The target is the CRISPR-associated endonuclease Cas2 from Sutterella.

Target sequence: MLIYAKYLVCYDVSSNSRRKKFSDALKDLGLVSMQGSVFYGDLKPAEVRALARKTAELLDPKEDKCFWFPCRLEVKDIQKCIGYDDWSFAEVDGHGTL

Starting binder: NEAFEKYYKMSKEELLEEAKRRLKEIDPGDDEELRKMKEYLINEAKRIEEQLEKGSTFSSSILKLMLIGLMESVDILEDKVKEKQ

Backbone model:
Amino acid sequence: MLIYAKYLVCYDVSSNSRRKKFSDALKDLGLVSMQGSVFYGDLKPAEVRALARKTAELLDPKEDKCFWFPCRLEVKDIQKCIGYDDWSFAEVDGHGTL
Amino acid sequence: NEAFEKYYKMSKEELLEEAKRRLKEIDPGDDEELRKMKEYLINEAKRIEEQLEKGSTFSSSILKLMLIGLMESVDILEDKVKEKQ
């Protein structure tokens, strides 16, 4: 059985080119932007490993920062924050196909 | 989400200090994966602390969510350590 967990991925990338490539990689993993340097979504263990590989591949360890951590935040929790009441995300939990 | 409601009522500074306190108390024993997770979360707490002290490009709302996420990661680590005991 595949086990998803919610993740927040936060980064600070100084190069416009590297930032674009990295954000596209995060979108390819199914993550959704909350703000220009913060992504949220469901990741399987293999996808977390892919995220780590993409950070090593695309980011400059001397100039760029990226970190992520698992969380239990739900879309409805995020929507309670100022500026996010219209923000939406389709969760992947066996009901994501609707 | 009962945990979110509780944490959302706390200030960013309170969340950070509580996360740091609970991380000190967590004893993963000899489990290498849990030890690595603890180390990782301690380092993330330091990075967030630096953002709060020196200024940040993240909005206040995002910093709050980051700290709530940190607290929930600490909750997950605590649960995993209890499962090993």

All structures and outcomes here are computed predictions, and none comes from an experiment.

Step 1 applies E13K, I48L and G69M to the starting minibinder, which has no reliable pose from which to read contacts. The trio leaves a predicted stronger binder, which becomes the running best. Leu48 rests on target Phe67, Met69 lies against target Phe69, Cys71 and Leu73, and Lys13 makes no lasting contact. The added hydrophobic surface probably helps, though no replacement is tested alone.

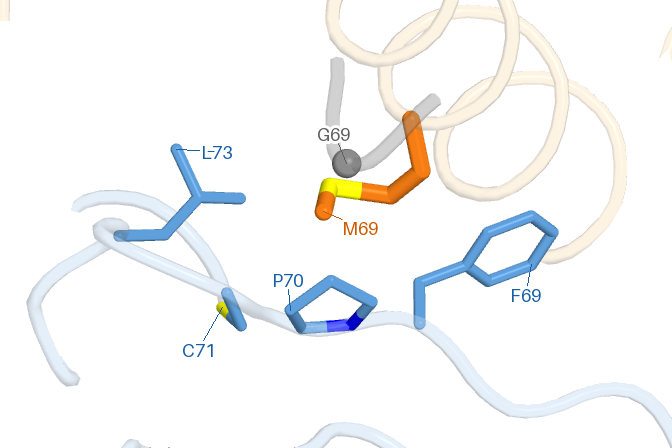
G69M beside target Phe69, Pro70, Cys71 and Leu73, with the old side chain gray, the new one orange and target residues blue. In every panel, a dashed line is a polar contact in that particular model; the description keeps to bonds found in a majority of the models.

Step 2 is F4K, in the binder's first helix, where Phe4 nestles among target Leu73, Asp77, Lys80 and Cys81. With Lys4 installed, the binder is predicted to be far inferior, and the replacement is dropped. The model can no longer place the binder with confidence. A flexible, charged chain is probably a poor substitute for a ring covering this patch.

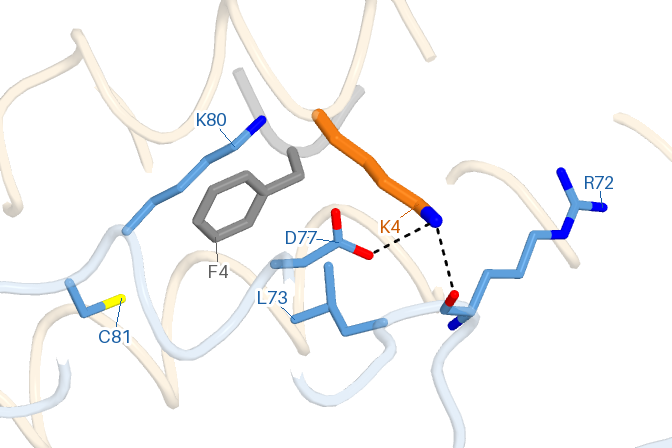
F4K with target Leu73, Asp77, Lys80 and Cys81.

Step 3 combines N1W, L65W and M66F. Asn1 grazes target Arg72, Leu73 and Asp77. In the binder's fourth helix, Leu65 meets target Leu8 and Cys81, and Met66 meets target Cys10, Phe67 and Phe69. Predicted affinity is sharply reduced, so the running best stands. No dependable pose emerges, perhaps because rigid rings crowd spaces suited to slimmer chains.

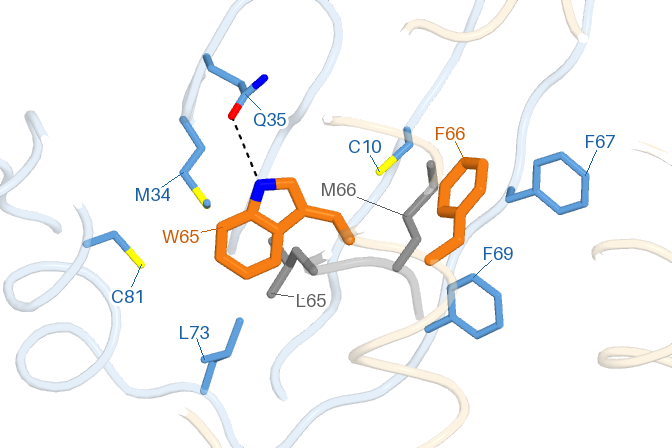
L65W and M66F near target Cys10, Phe67, Phe69 and Cys81.

Step 4, E44D, shortens a side chain in the binder's third helix that leans on target Phe67. The model reports severely impaired binding, and Glu44 stays. The pose becomes uncertain. Since the charge is the same, lost reach or aspartate's lower helix propensity is the likelier cause.

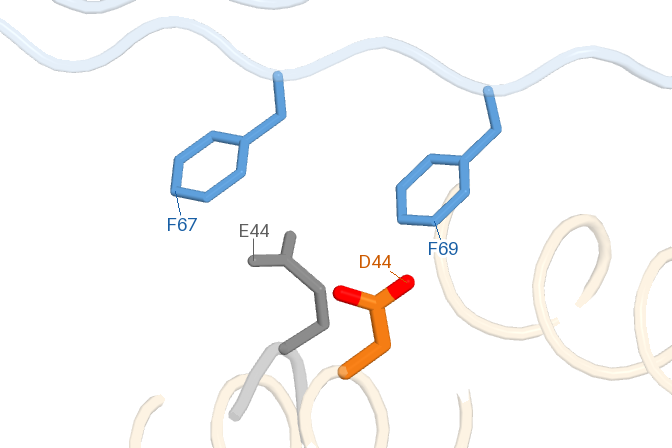
E44D with target Phe67 and Phe69.

Step 5 pairs Y8T with F58H. Tyr8 lies on target Lys80 and Cys81 and hydrogen-bonds to that lysine's backbone. Phe58, in a binder loop, spans target Cys10, Tyr11, Asp12, Lys65 and Phe67. Under these replacements, predicted affinity moves steeply downward, and both are discarded. No clear pose remains. Each introduces a smaller, polar side chain, so either could leave target surface uncovered.

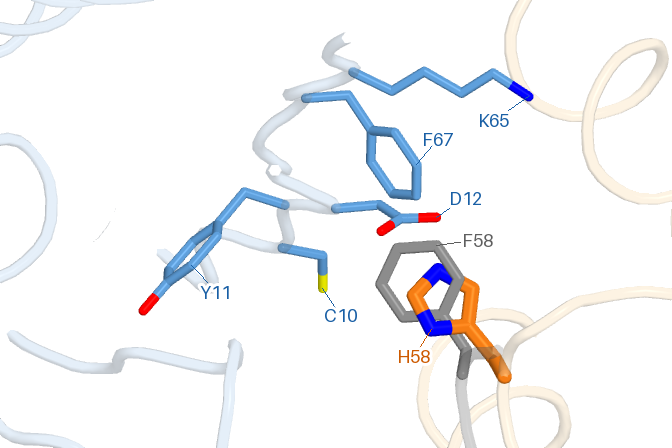
F58H with target Cys10, Tyr11, Asp12, Lys65 and Phe67.

Step 6 makes T57N, F58R and I68L. Thr57 hydrogen-bonds to target Asp12, Phe58 covers the patch just described, and Ile68 brushes target Cys81. The set leaves a much weaker binder in the prediction and is not kept. Placement is again unreliable. Arginine may be too polar for the ring's site, though the other replacements could contribute.

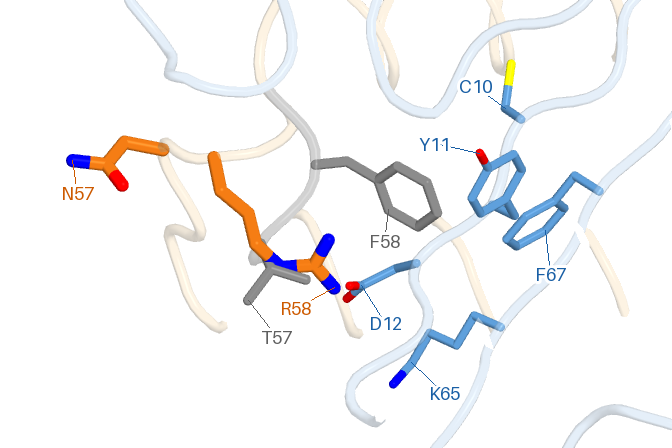
F58R and T57N near target Cys10, Asp12, Lys65 and Phe67, with the variant laid onto the earlier pose.

Step 7 is K80M, in the fourth helix, where the binder's Lys80 has no consistent partner on the target. With methionine installed, the binder is expected to be far superior, and it becomes the running best. Met80 packs against target Met1. Exchanging a charge for a nonpolar contact plausibly helps, although this contact alone hardly explains so large a gain.

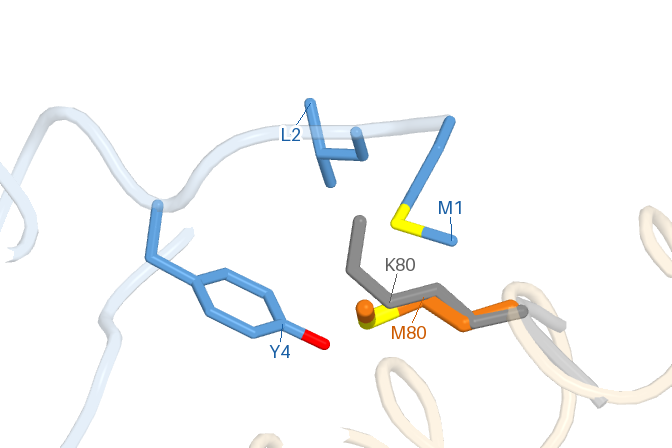
K80M near target Met1, Leu2 and Tyr4, with the old binder laid onto the new pose.

Step 8 introduces L48V, L65K and I68K. Leu48 touches target Phe67, Leu65 sits among target Leu8, Ile78, Cys81 and Ile82, and Ile68 skims target Leu73 and Cys81. Computed affinity is greatly reduced, and none is retained. The model finds no convincing pose. Burying a charge in Leu65's hydrophobic pocket is a likely cost.

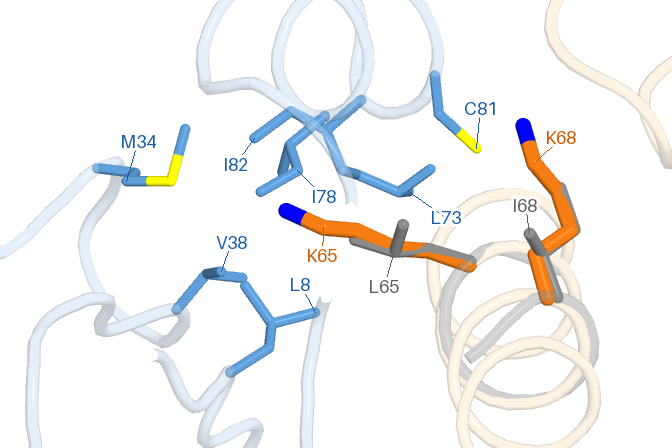
L65K and I68K near target Leu8, Ile78, Cys81 and Ile82, with the variant laid onto the earlier pose.

Step 9 brings R47H, E72P and M80F. Arg47 hydrogen-bonds to the backbone of target Cys66 and lies along target Phe67, while Glu72 touches target Leu73 and Met80 touches target Met1. The model predicts badly impaired binding, so the running best holds. The pose is unresolved. Proline may disrupt the fourth helix, and histidine lacks arginine's reach.

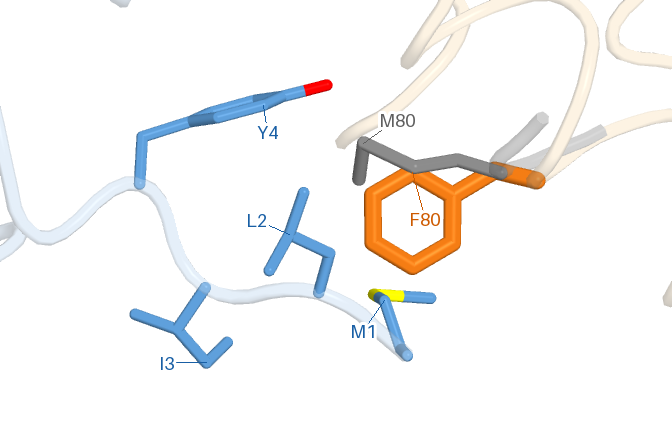
M80F near target Met1, Leu2, Ile3 and Tyr4, with the variant laid onto the earlier pose.

Step 10 tries R47K, S61K and L77R. Arg47 contacts target Cys66 and Phe67 as before, Ser61 lightly meets target Cys81 and Ile82, and Leu77 has no stable contact. Under this set, modelled affinity moves downward, and the variant is set aside. Lys47 still touches target Phe67 but loses the backbone hydrogen bond, a possible cause. Lys61 rests on target Ile82, and Arg77 finds no partner.

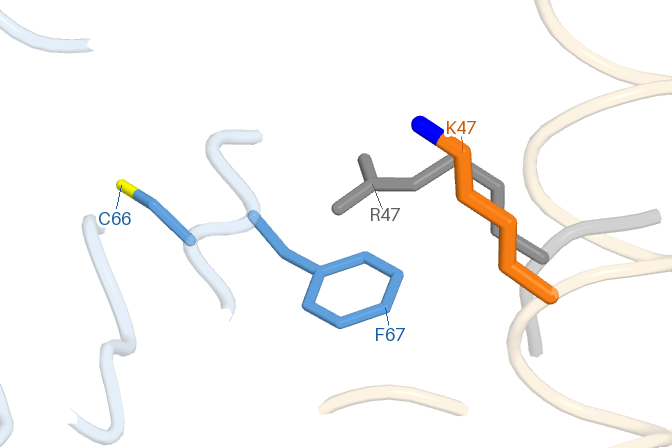
R47K with target Cys66 and Phe67.

Step 11 joins Y40H and E72Q. Tyr40, in the third helix, hydrogen-bonds to target Trp68, including its backbone, and Glu72 leans on target Leu73. The pair leaves a predicted stronger binder, the new running best. His40 keeps the hydrogen bonds and also packs against the tryptophan. Gln72 bonds to the backbone of target Pro70, Arg72 and Leu73, while binder Glu44 and Ser73 gain backbone bonds to target Trp68 and Pro70, respectively. This richer network may explain the gain.

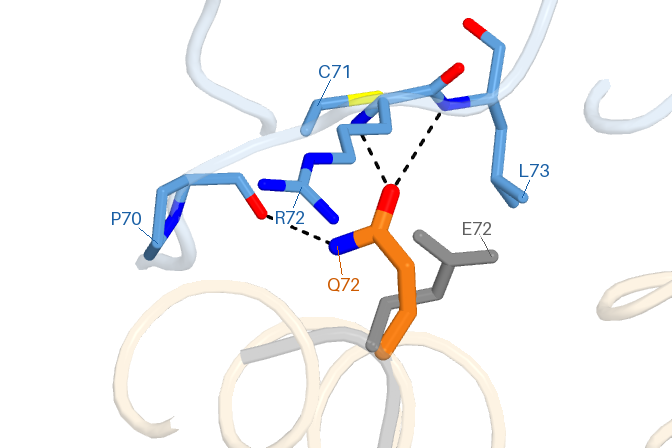
E72Q with target Pro70, Cys71, Arg72 and Leu73.

Step 12, H40F, replaces the histidine engaging target Trp68. With phenylalanine installed, the binder is predicted to be inferior, so His40 stays. Phe40 still packs on the tryptophan but cannot hydrogen-bond, and binder Glu44 loses its own bond there. The site appears to favor a ring with a polar group.

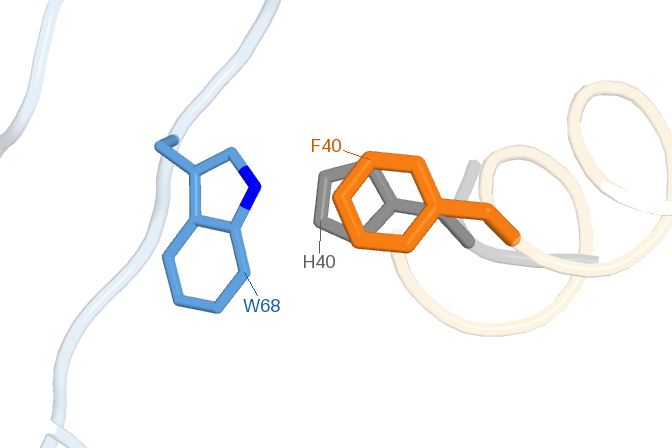
H40F with target Trp68.

Step 13 combines Q72E and S73G, at two binder residues that hydrogen-bond to the backbone of the target's Pro70 to Leu73 loop. Predicted affinity is essentially unchanged, and the running best remains. Glu72 only packs on target Leu73, and Gly73 just grazes target Pro70. Those bonds therefore seem dispensable, a caution against crediting Gln72 for step 11.

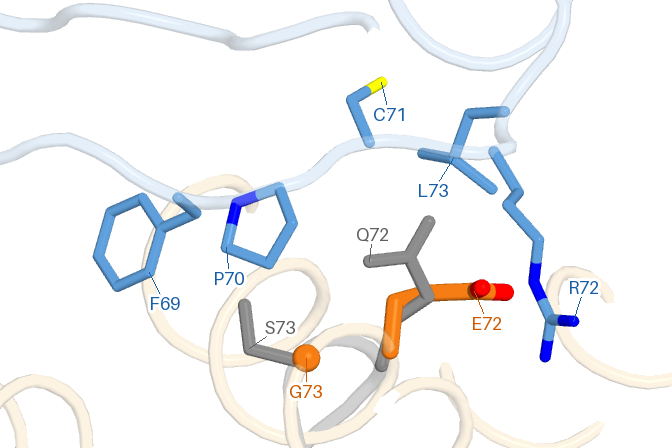
Q72E and S73G with target Pro70, Arg72 and Leu73.

Step 14 makes F4M, I62N and Q72F. Phe4 covers its patch around target Cys81, Ile62 touches target Cys10 and Val38, and Gln72 bonds to the target loop. The model indicates strongly impaired binding, and all are dropped. Met4 loses target Leu73 and Lys80, Asn62 trades its packing for a hydrogen bond to target Gln35, and Phe72 keeps only target Leu73. Binder Glu5 also loses its salt bridge to target Lys80. Thinner hydrophobic packing is a plausible cause.

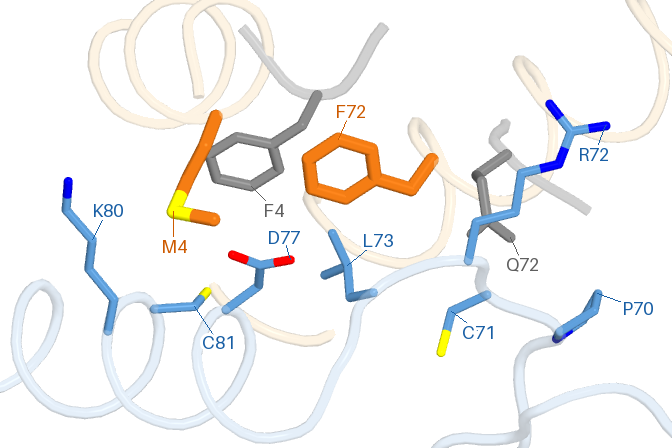
F4M and Q72F near target Arg72, Leu73, Asp77, Lys80 and Cys81.

Step 15 applies F58Y, M66L and D79N. Phe58 contacts target Tyr11, Asp12, Lys65 and Phe67, Met66 contacts target Cys10, Phe67 and Phe69, and Asp79 forms a salt bridge with target Arg72. Under these replacements, expected affinity falls steeply, and none is adopted. No trustworthy pose results. An added hydroxyl, a branched chain or the lost charge could each be responsible.

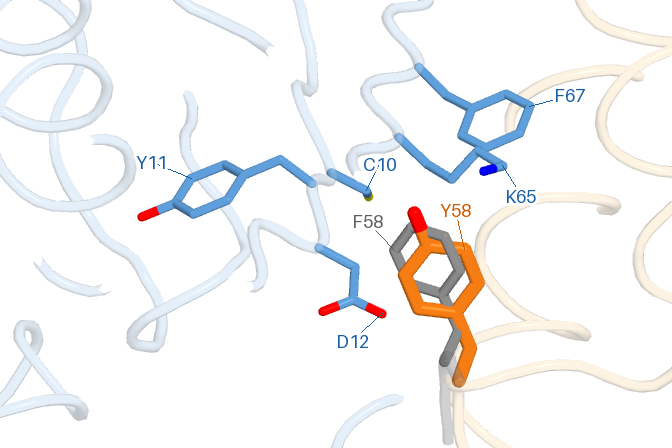
F58Y near target Tyr11, Asp12, Lys65 and Phe67, with the variant laid onto the earlier pose.

Step 16 introduces E5Y, M69L and S73M. Glu5 pairs with target Lys80 but sits near the like-charged target Asp77. Met69 touches target Leu8, Phe69, Cys71 and Leu73, and Ser73 bonds to target Pro70. The set leaves a far weaker binder by prediction and is discarded. With the pose in doubt, crowding by Met73 and loss of the salt bridge are only conjectures.

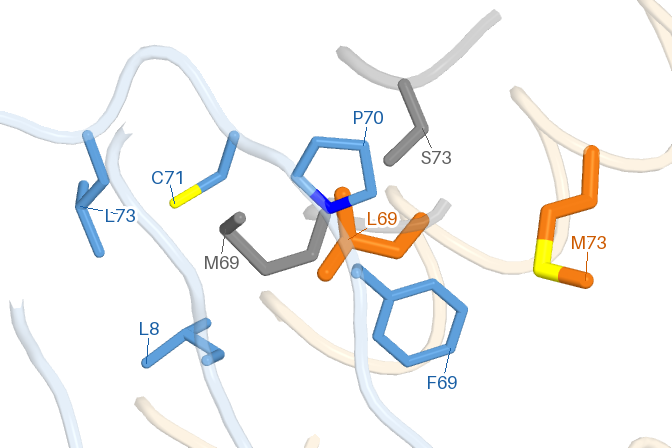
M69L and S73M with target Leu8, Phe69, Pro70, Cys71 and Leu73.

Step 17 tries E44P, Q72M and I76M. Glu44 lies across target Phe67 and Phe69 and bonds to the backbone of target Trp68, Gln72 engages the target loop, and Ile76 meets target Pro70 and Arg72. With these installed, the binder is modelled as much inferior, so the running best stands. Pro44 retains only target Phe69, Met72 only target Leu73, and Met76 only target Arg72. Binder His40 loses its backbone bond and Asp79 its salt bridge. Proline may distort the third helix.

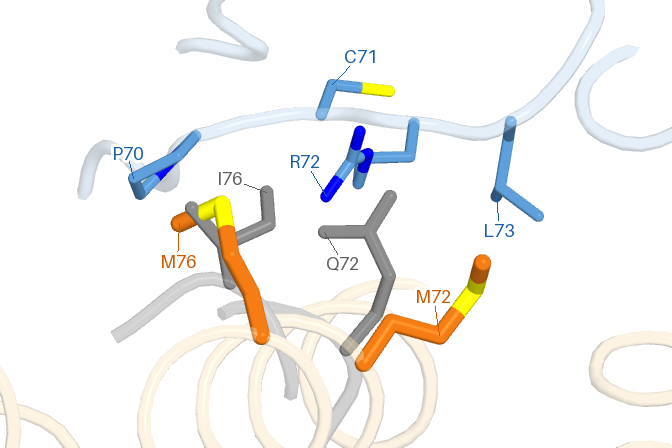
Q72M and I76M with target Pro70, Cys71, Arg72 and Leu73.

Step 18 pairs E44A with F58Y, at two binder residues that share target Phe67. Predicted affinity is heavily reduced, and neither is kept. The binder has no settled placement. Alanine may be too short, like aspartate, but tyrosine also featured in step 15, so the cause is ambiguous.

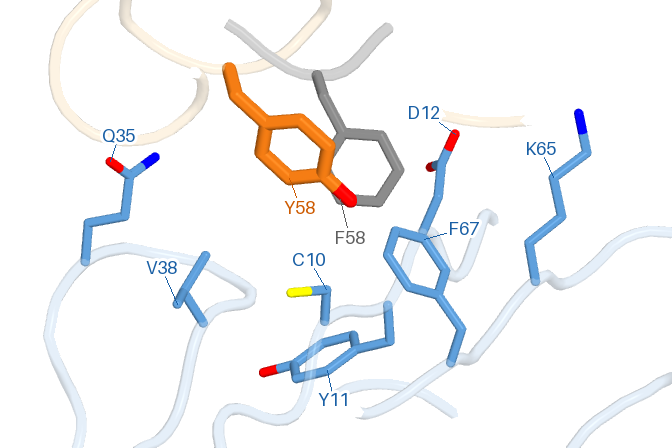
F58Y with target Cys10, Tyr11, Asp12, Lys65 and Phe67.

Step 19 combines E44Q, K46E and M69A. Glu44 spans target Phe67 to Phe69, Lys46 has no regular contact, and Met69 touches target Leu8, Phe69, Cys71 and Leu73. The model predicts improved binding, making this the running best. Gln44 preserves glutamate's contacts, and Glu46 has no steady partner. Ala69 keeps target Leu8 and Phe69, while binder Leu65 gains target Leu73 and Ile82, and Ile76 gains target Cys71. The smaller residue may let its neighbors settle closer, though its effect is not isolated.

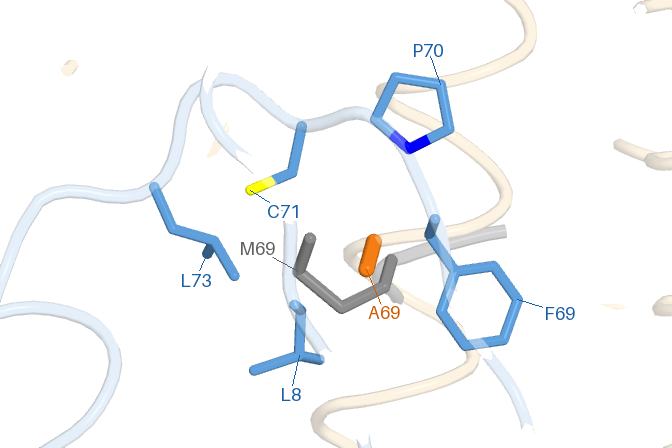
M69A with target Leu8, Phe69, Pro70, Cys71 and Leu73.

This design is the best overall, with a confident modelled interface and much stronger predicted binding than the start. It carries E13K, Y40H, E44Q, K46E, I48L, G69A, E72Q and K80M.

Final binder: NEAFEKYYKMSKKELLEEAKRRLKEIDPGDDEELRKMKEHLINQAERLEEQLEKGSTFSSSILKLMLIALMQSVDILEDMVKEKQ

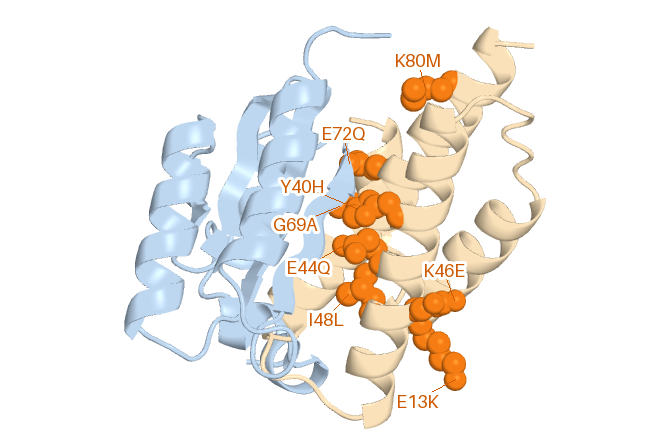
The final complex, with the target pale blue, the binder pale orange and side chains that differ from the start as orange spheres.

For this target, the predictions favor a hydrophobic center: binder Leu48, Ile62, Leu65 and Met66 cover the target's strands and adjoining helix, flanked by phenylalanines at binder positions 4 and 58. Along the target strand from Cys66 to Trp68, they favor hydrogen bonds from a polar ring at binder position 40, a side chain of glutamine's length at 44 and arginine at 47. Alanine suffices at binder position 69, and methionine is preferred to lysine at 80, although its contact with target Met1 is not evident in the final model.

The predictions argue most directly against lysine at binder position 4, aspartate at 44 and phenylalanine at 40. More tentatively, since the replacements came in groups, they disfavor altering binder Phe58, placing charges or bulky rings in the hydrophobic center, and putting proline in the contacting helices.